# Side-chain changes in a nanobody directed at a Roadblock/LAMTOR2 domain

The starting design was a 113-residue nanobody, modelled with its three binding loops (CDRs) and part of its framework against a Roadblock/LAMTOR2 domain-containing protein from Endopterygota. All structures and outcomes described here were computed, and none came from an assay.

Target sequence: MTDDVKRFFHNIRKRVAGLNCIIITDRDGVPLMKVGDDKSLGMIMKPSFHTTFTMATEQSNKLGLGRNRNIISIYTGYQVVQMNKLPLLVTFIGTESCNIGHILALDQQIEMVLDEVKVAVTET

Starting design: QVQLQESGGGLVQPGGSLRLSCAASGTPISNPFVGWYRQAPGKERELVASIIGRRSIDYAESVEGRFTISRDNVKNTLYLQMNSLKPEDTAMYYCRDVYRNSWGQGTQVTVSS

Folding the sequences together gives this model.
């Protein structure tokens, strides 16, 4: 298996229509990797952006439906998908025409890649 | 609680080099998600370089080609080799481990003539 996470997410960005960038952070929003074009999107580097996701997830978890896996936010000019892949958060930012369904279809493949990376480092 | 300790900063002339080190007291840095960050006065903390897993490395565009991140898995120490330093590299530098829920005090890098 490849452990080149950057190449994996780079390929996703190119394949998904309307997807501008992918950002991988920890649960506090501290960035680890950024793929793609994020000009004028400095707000995703701010703690408040990620804190909002965390708070929404916490409230959603109280509904008795299990743990929330994704939050989708649709704005006038942007669509945002935030996936909970603890200890990581994966944030996808695209245009208003971004193919969010394609992003969601990749959920398990993303999880497998990140899980393999976690295991590979601890075996050294 | 694990504390991260950065070292190796200092005052250097433009074009110079420095090597930063980051070690953890207590539990070693052994997780797959580590990185170096920097913060200049009045600015937000920004990613400089990171390692994800064994081989996935990401650099900020402003430092690519000049900085090299590496990890010694025996000593569990994270390094940042900084070459061809510029005044705009002046900042407090921090290391971070995703599983360690804290920031260290950092090490100051000052590049000036």

With each chain numbered sequentially, the binder's Pro32 and Phe33 covered a largely hydrophobic patch where the target's Pro87 and Leu88 met the helix bearing Val117 and Val121. CDR2 lay against the target's N-terminal segment and its strand residues Leu32 and Met33. The binder's Tyr37, Leu47 and Trp103 covered target residues Val30 to Leu32, while Arg96 of CDR3 paired with the target's Asp26 and Asp28.

Each round altered the best design so far, termed the template, and changes were retained only if predicted binding improved.

## Round 1

Ile29Leu/Asn31Ser/Pro32Leu/Arg55Gly replaced a proline that rested on the target's Val117 and Val121, along with three residues making little or no contact. The predicted effect was to weaken binding greatly, and no reliable pose emerged. Losing the rigid proline or introducing a flexible glycine may have unsettled the loops.

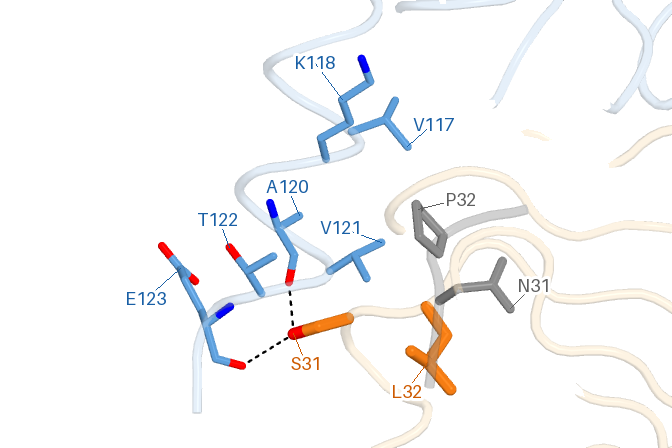
Pro32Leu and Asn31Ser near target Val117 and Val121, with old side chains gray, new ones orange and target residues blue. Here and below, any dashes link polar atoms that lie close in one sampled model; the discussion ignores those that don't recur across predictions.

## Round 2

Arg54His/Asp58Asn replaced an arginine lying against the target's Ala120 and an aspartate that formed a salt bridge with target Lys6 and touched Met33 and the Lys34 backbone. Under these changes, the modelled interface became stronger, and the variant became the template.

His54 reached the target's Ala120, Val121 and Thr124, whereas Asn58 kept only target Met33. Elsewhere, binder Glu44 gained a salt bridge with target Lys46. Broader coverage of the helix end may have outweighed the lost polar contacts, although neither change was tested alone.

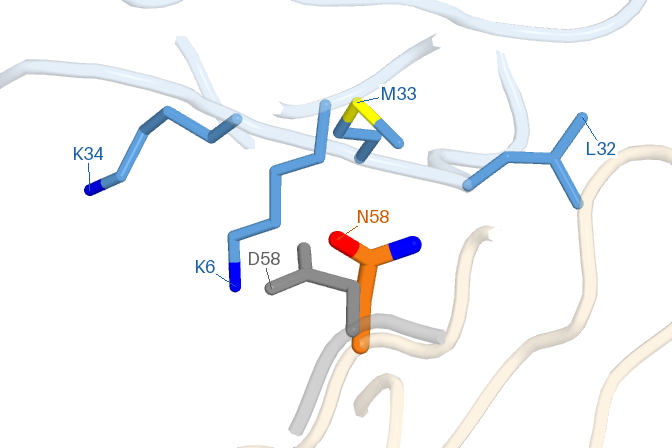
Asp58Asn beside target Lys6, Met33 and Lys34.

## Round 3

Pro32Gly/Tyr99Lys removed the proline from the target's Val117, Lys118 and Val121, and the tyrosine from its Pro87. When both were present, the binder's predicted hold loosened.

The pose shifted, leaving Gly32 grazing target Ala120 and Lys99 against target residues Ala120 to Thr122. The binder's Phe33 exchanged the target's Pro87, Leu88 and Lys118 for Leu32 and Ala120, suggesting that the replaced residues had helped to seat its ring.

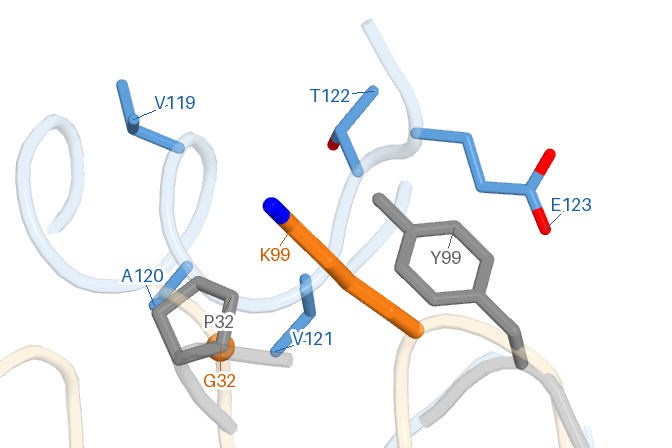
Tyr99Lys and Pro32Gly near target Ala120 to Thr122, with the old binder superimposed on the new pose.

## Round 4

Ile29Gln/Pro32Ala/His54Ile/Tyr99Leu altered a non-contacting isoleucine, the proline and histidine on the target's C-terminal helix, and the tyrosine on its Pro87. The set amounted to a predicted upgrade and became the template.

Ile54 contacted the target's Ala120 and Asp3, bonding to the latter through its backbone, and binder Arg55 also settled against that aspartate. Leu99 spanned target Pro87 and Lys118, Ala32 kept only target Val121, and Gln29 remained free. Binder Arg96 lost target Asp28 and Val30. Aliphatic side chains at 54 and 99 plausibly fitted the edges of the hydrophobic patch better, but the credit could not be divided.

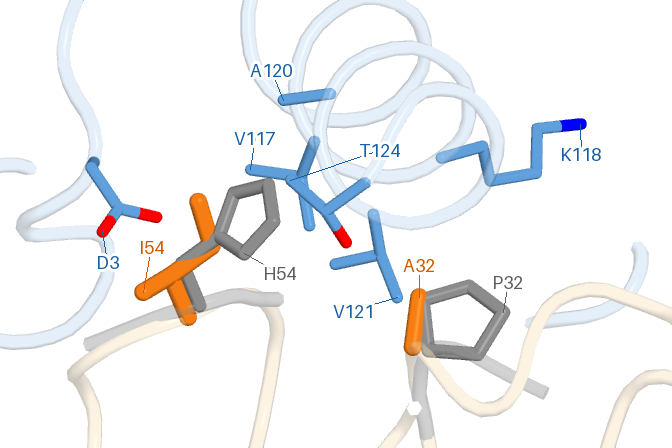
His54Ile and Pro32Ala near target Asp3, Ala120 and Val121.

## Round 5

Ala32Asn/Arg55Gly replaced the alanine on the target's Val121 and the arginine salt-bridged to its Asp3. Following these changes, the binder was predicted to bind far less tightly. Asn32 gained a hydrogen bond to the target's Val117 backbone, but Gly55 scarcely reached target Asp3, and binder Phe33 left target Pro87. The new bond probably could not repay the lost charge pairing and packing.

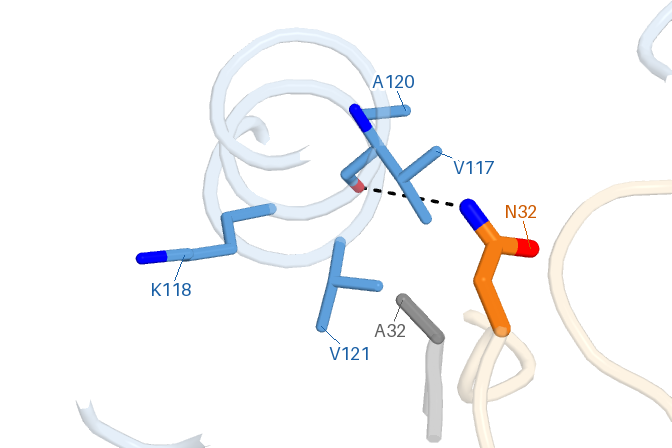
Ala32Asn beside target Val117 and Val121.

## Round 6

Ile54Leu/Arg96Trp altered the isoleucine between the target's Asp3 and Ala120 and the arginine paired with its Asp26. With both in place, computed binding was far weaker than for the template, and the pose was uncertain. A bulky, neutral indole cannot replace a salt bridge, making Trp96 the likelier cause.

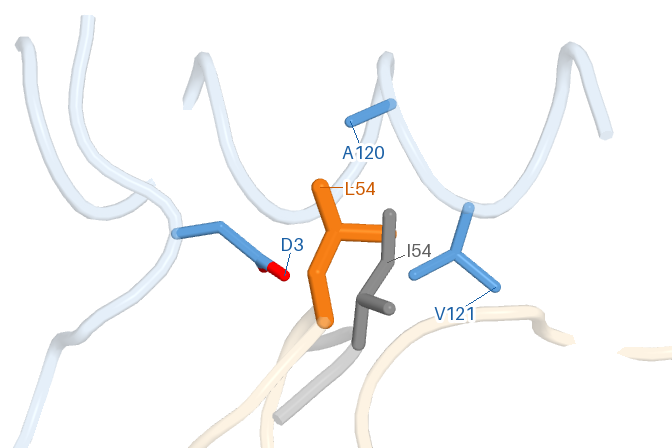
Ile54Leu near target Asp3 and Ala120, superimposed on the template's pose.

## Round 7

Ser56Phe/Ile57Leu/Val98Lys/Leu99Ile changed CDR2 residues hydrogen-bonded to the target's Val5 and Lys6, a valine touching its Asp26, Leu32 and Pro87, and a leucine on its Pro87 and Lys118. Their predicted effect was to weaken binding severely. No dependable complex resulted, but Phe56 may have crowded the target backbone, and Lys98 may have placed a charge in partly nonpolar surroundings.

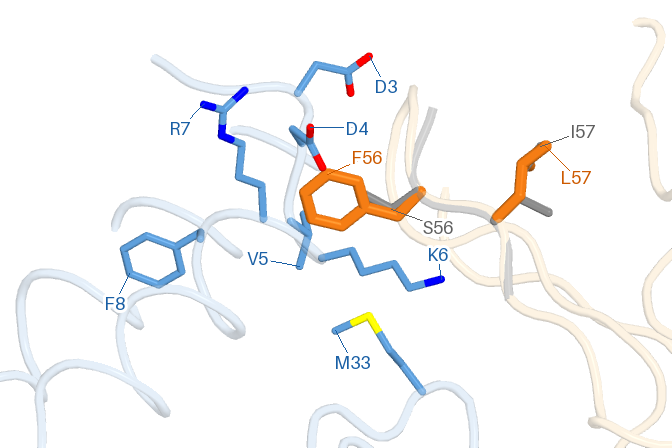
Ser56Phe and Ile57Leu near target Val5 and Lys6, superimposed on the template's pose.

## Round 8

Ser30Glu/Ile52Thr/Ile54Phe/Leu99Asn replaced a serine bonded to the target's Thr122, an isoleucine nestled among its Val5, Leu32 and Met33, and the aliphatic residues on its Ala120 and Pro87. Under this set, the predicted interface became much weaker and could not be located reliably. Polar residues at 52 and 99 probably sacrificed hydrophobic packing.

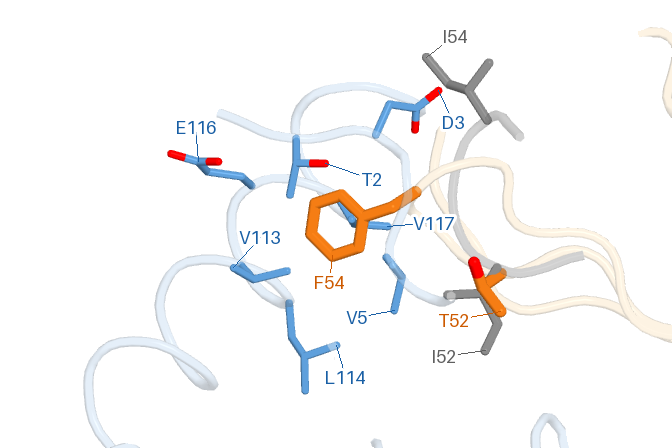
Ile54Phe and Ile52Thr near target Asp3, Val5 and Val117, superimposed on the template's pose.

## Round 9

Phe33Lys/Ser56Thr replaced the ring lying on the target's Pro87, Leu88, Val117 and Lys118, and the serine bonded to its N-terminal backbone. Once these were present, the predicted hold loosened sharply, leaving no trustworthy pose. Exchanging a central aromatic contact for a charge seemed the greater disturbance, although threonine's extra methyl may have contributed.

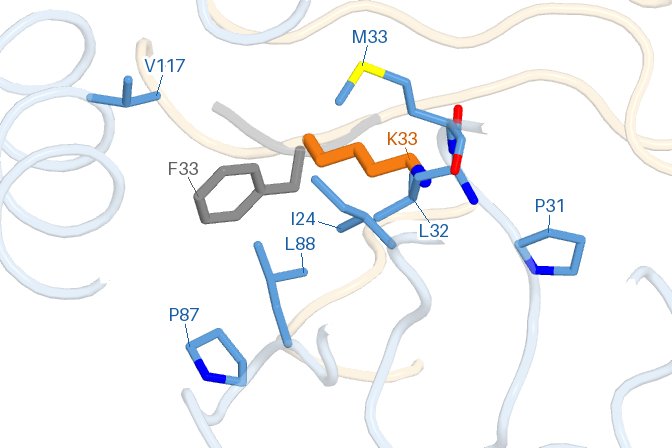
Phe33Lys near target Pro87, Leu88 and Val117, superimposed on the template's pose.

## Round 10

Ala32Ser/Leu99Thr introduced hydroxyl groups where alanine had met the target's Val121 and leucine its Pro87 and Lys118. The pair represented a predicted downgrade. Ser32 kept its contact and bonded to the target's Lys118 backbone, but Thr99 made no lasting contact, and binder Ser56 lost its bond to target Lys6. Threonine was probably too short and polar to stand in for leucine.

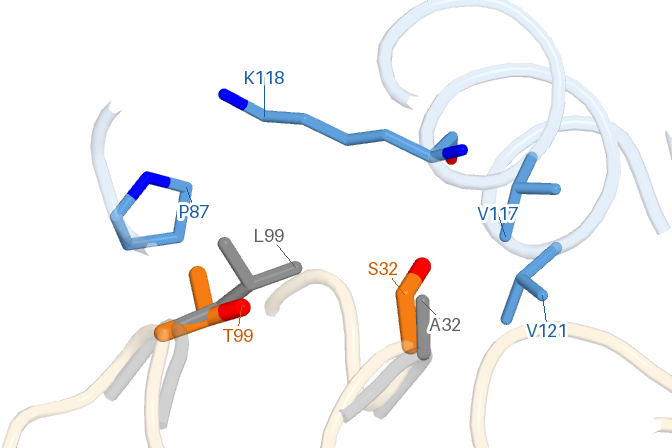
Ala32Ser and Leu99Thr beside target Pro87, Lys118 and Val121.

## Round 11

Asn58Gly/Asn101Pro replaced one asparagine resting on the target's Met33 and another skimming its Arg27 and Asp28. Following these changes, the binder was expected to bind much less tightly.

Gly58 lost contact, and the binder's Ile54 and Arg55 no longer lay against target Asp3. CDR3 gained contacts with the target's Asp28, Val30 and Leu88, while Pro101 stayed peripheral. A loosened CDR2 may have outweighed those gains.

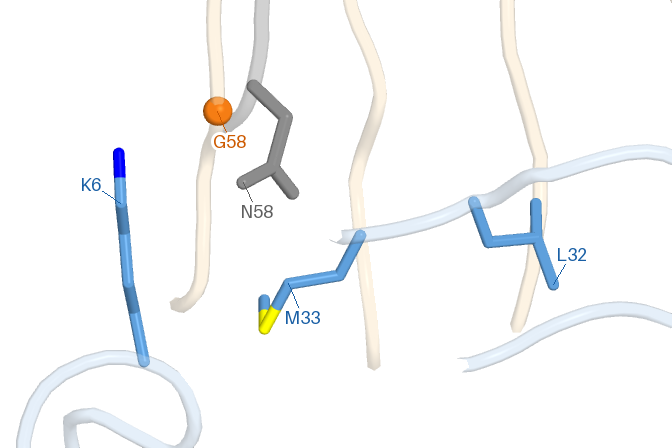
Asn58Gly beside target Lys6, Leu32 and Met33.

## Round 12

Ile52Leu/Asn58Leu/Arg96Ser/Leu99Thr altered the CDR2 residues on the target's Met33 and the CDR3 residues engaging its Asp26 and Pro87. With these in place, predicted binding was far weaker than for the template, and the binder could not be placed with confidence. Shortening 96 and 99 plausibly removed both a salt bridge and nonpolar packing.

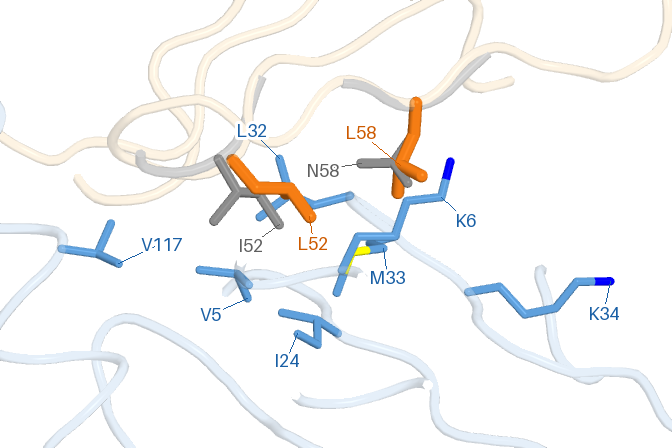
Ile52Leu and Asn58Leu near target Val5, Leu32 and Met33, superimposed on the template's pose.

## Round 13

Ser30Tyr/Val34Leu/Ser56Lys/Asn101Phe enlarged two marginally contacting residues and the serines bonded to the target's Thr122 and N-terminal backbone. The computed effect was to weaken binding greatly, with no well-defined pose. The larger side chains may not have fitted where serine had allowed a close approach.

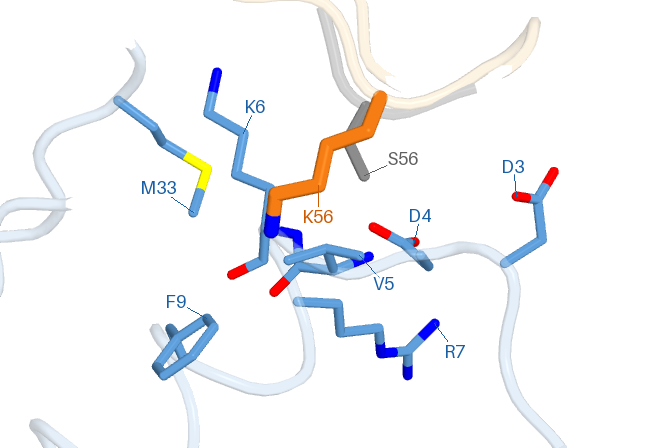
Ser56Lys near target Asp3 to Arg7, superimposed on the template's pose.

## Round 14

Asn31Lys/Phe33Tyr/Ser56Trp/Val98Ile changed an asparagine grazing the target's Val121, the serine on its N-terminal backbone, and the phenylalanine and valine sharing its Pro87. Under these changes, the modelled interface became far weaker and its geometry uncertain. Trp56 was a likely source of crowding, though even the small additions at 33 and 98 could have disturbed packing.

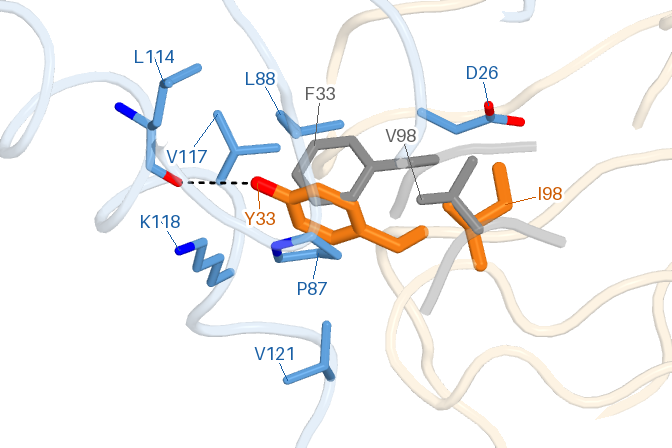
Phe33Tyr and Val98Ile near target Asp26, Pro87, Leu88 and Val117.

## Round 15

Val34Met/Arg55Tyr/Arg96His/Asn101Trp replaced two peripheral residues and the arginines paired with the target's Asp3 and Asp26. When all four were present, the predicted hold loosened drastically, and no credible pose remained. Tyrosine and a mostly neutral histidine presumably complemented the aspartates poorly.

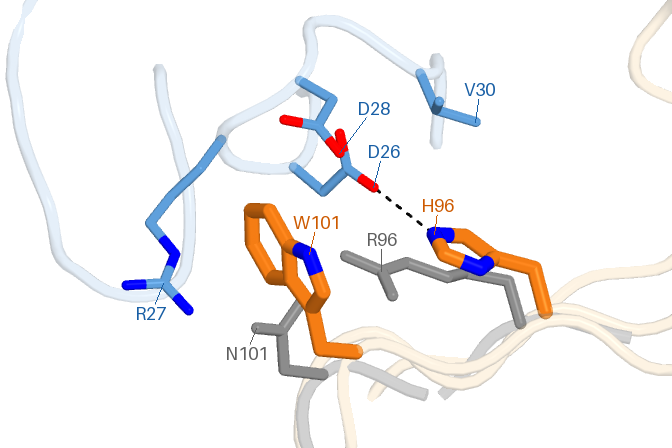
Arg96His and Asn101Trp near target Asp26, Arg27 and Asp28.

## Round 16

Ser50Thr/Ser56Ile/Ile57Glu/Asn101Gly altered residues hydrogen-bonded to the target's Leu32, Val5 and Lys6, together with the asparagine near its Asp28. The combination amounted to a large predicted downgrade.

Thr50 preserved the serine's contacts, and Ile56 lay against target Asp3 and Val5, but the hydrogen bonds from 56 and 57 disappeared. Despite gains elsewhere, the binder's Phe33, Ile52 and Ile54 each lost packing. Disrupted pairing of CDR2 with the target's N-terminal segment was the likeliest explanation.

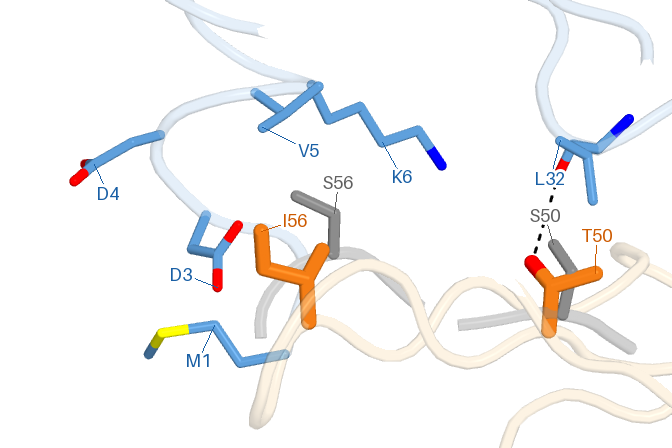
Ser56Ile and Ser50Thr beside target Asp3, Val5, Lys6 and Leu32.

## Round 17

Asn31Ser/Ala32Phe/Ile54Arg/Asn58Asp changed two residues near the target's Val121 and restored the original side chains facing its Ala120 and Met33. Following these changes, the binder was predicted to bind far less tightly, without a reliable pose. The reversions may have undone earlier gains, and Phe32 may have crowded the target helix.

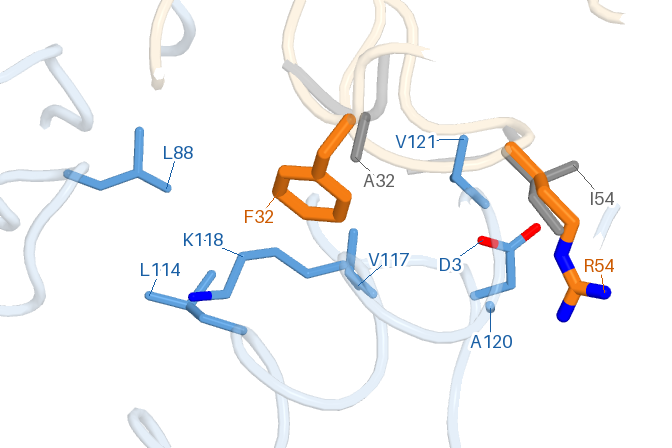
Ala32Phe and Ile54Arg near target Asp3, Ala120 and Val121, superimposed on the template's pose.

## The final design and the target's preferences

The best design was that of round 4, which carried Ile29Gln/Pro32Ala/Arg54Ile/Asp58Asn/Tyr99Leu relative to the start. Its interface was modelled with confidence, and its predicted binding was far better than that of the starting design.

Final design: QVQLQESGGGLVQPGGSLRLSCAASGTPQSNAFVGWYRQAPGKERELVASIIGIRSINYAESVEGRFTISRDNVKNTLYLQMNSLKPEDTAMYYCRDVLRNSWGQGTQVTVSS

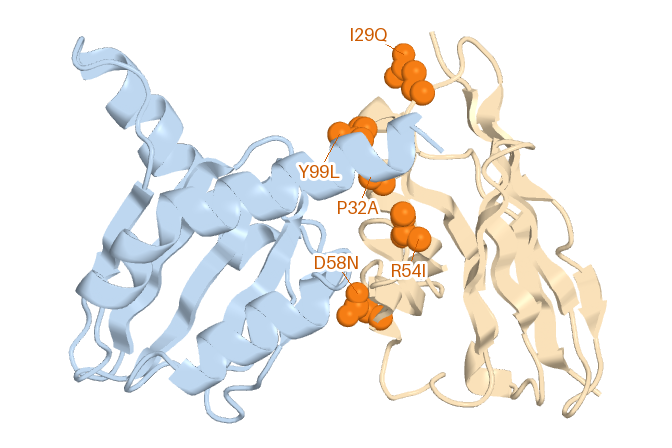
The final complex, with the target pale blue, the binder pale orange and side chains differing from the start as orange spheres.

Because every round combined changes, the preferences of individual positions remained inferences. The predictions favored a hydrophobic centre, with the binder's Phe33, Ile52 and Val98 covering the target's Leu32, Met33, Pro87, Leu88 and Val117. Around it they favored a compact alanine at binder position 32, aliphatic residues at 54 and 99, and a neutral asparagine at 58. The framework contacts from Tyr37, Leu47 and Trp103 persisted but were never varied.

At the rim, the predictions favored binder arginines at 55 and 96, opposite the target's Asp3 and Asp26, and a small serine at 56 to bond with the target backbone. They argued against removing those charges, enlarging 56, placing bulk at 32, introducing glycine at contacting loop positions, or trading hydrophobic contacts for polar or charged side chains.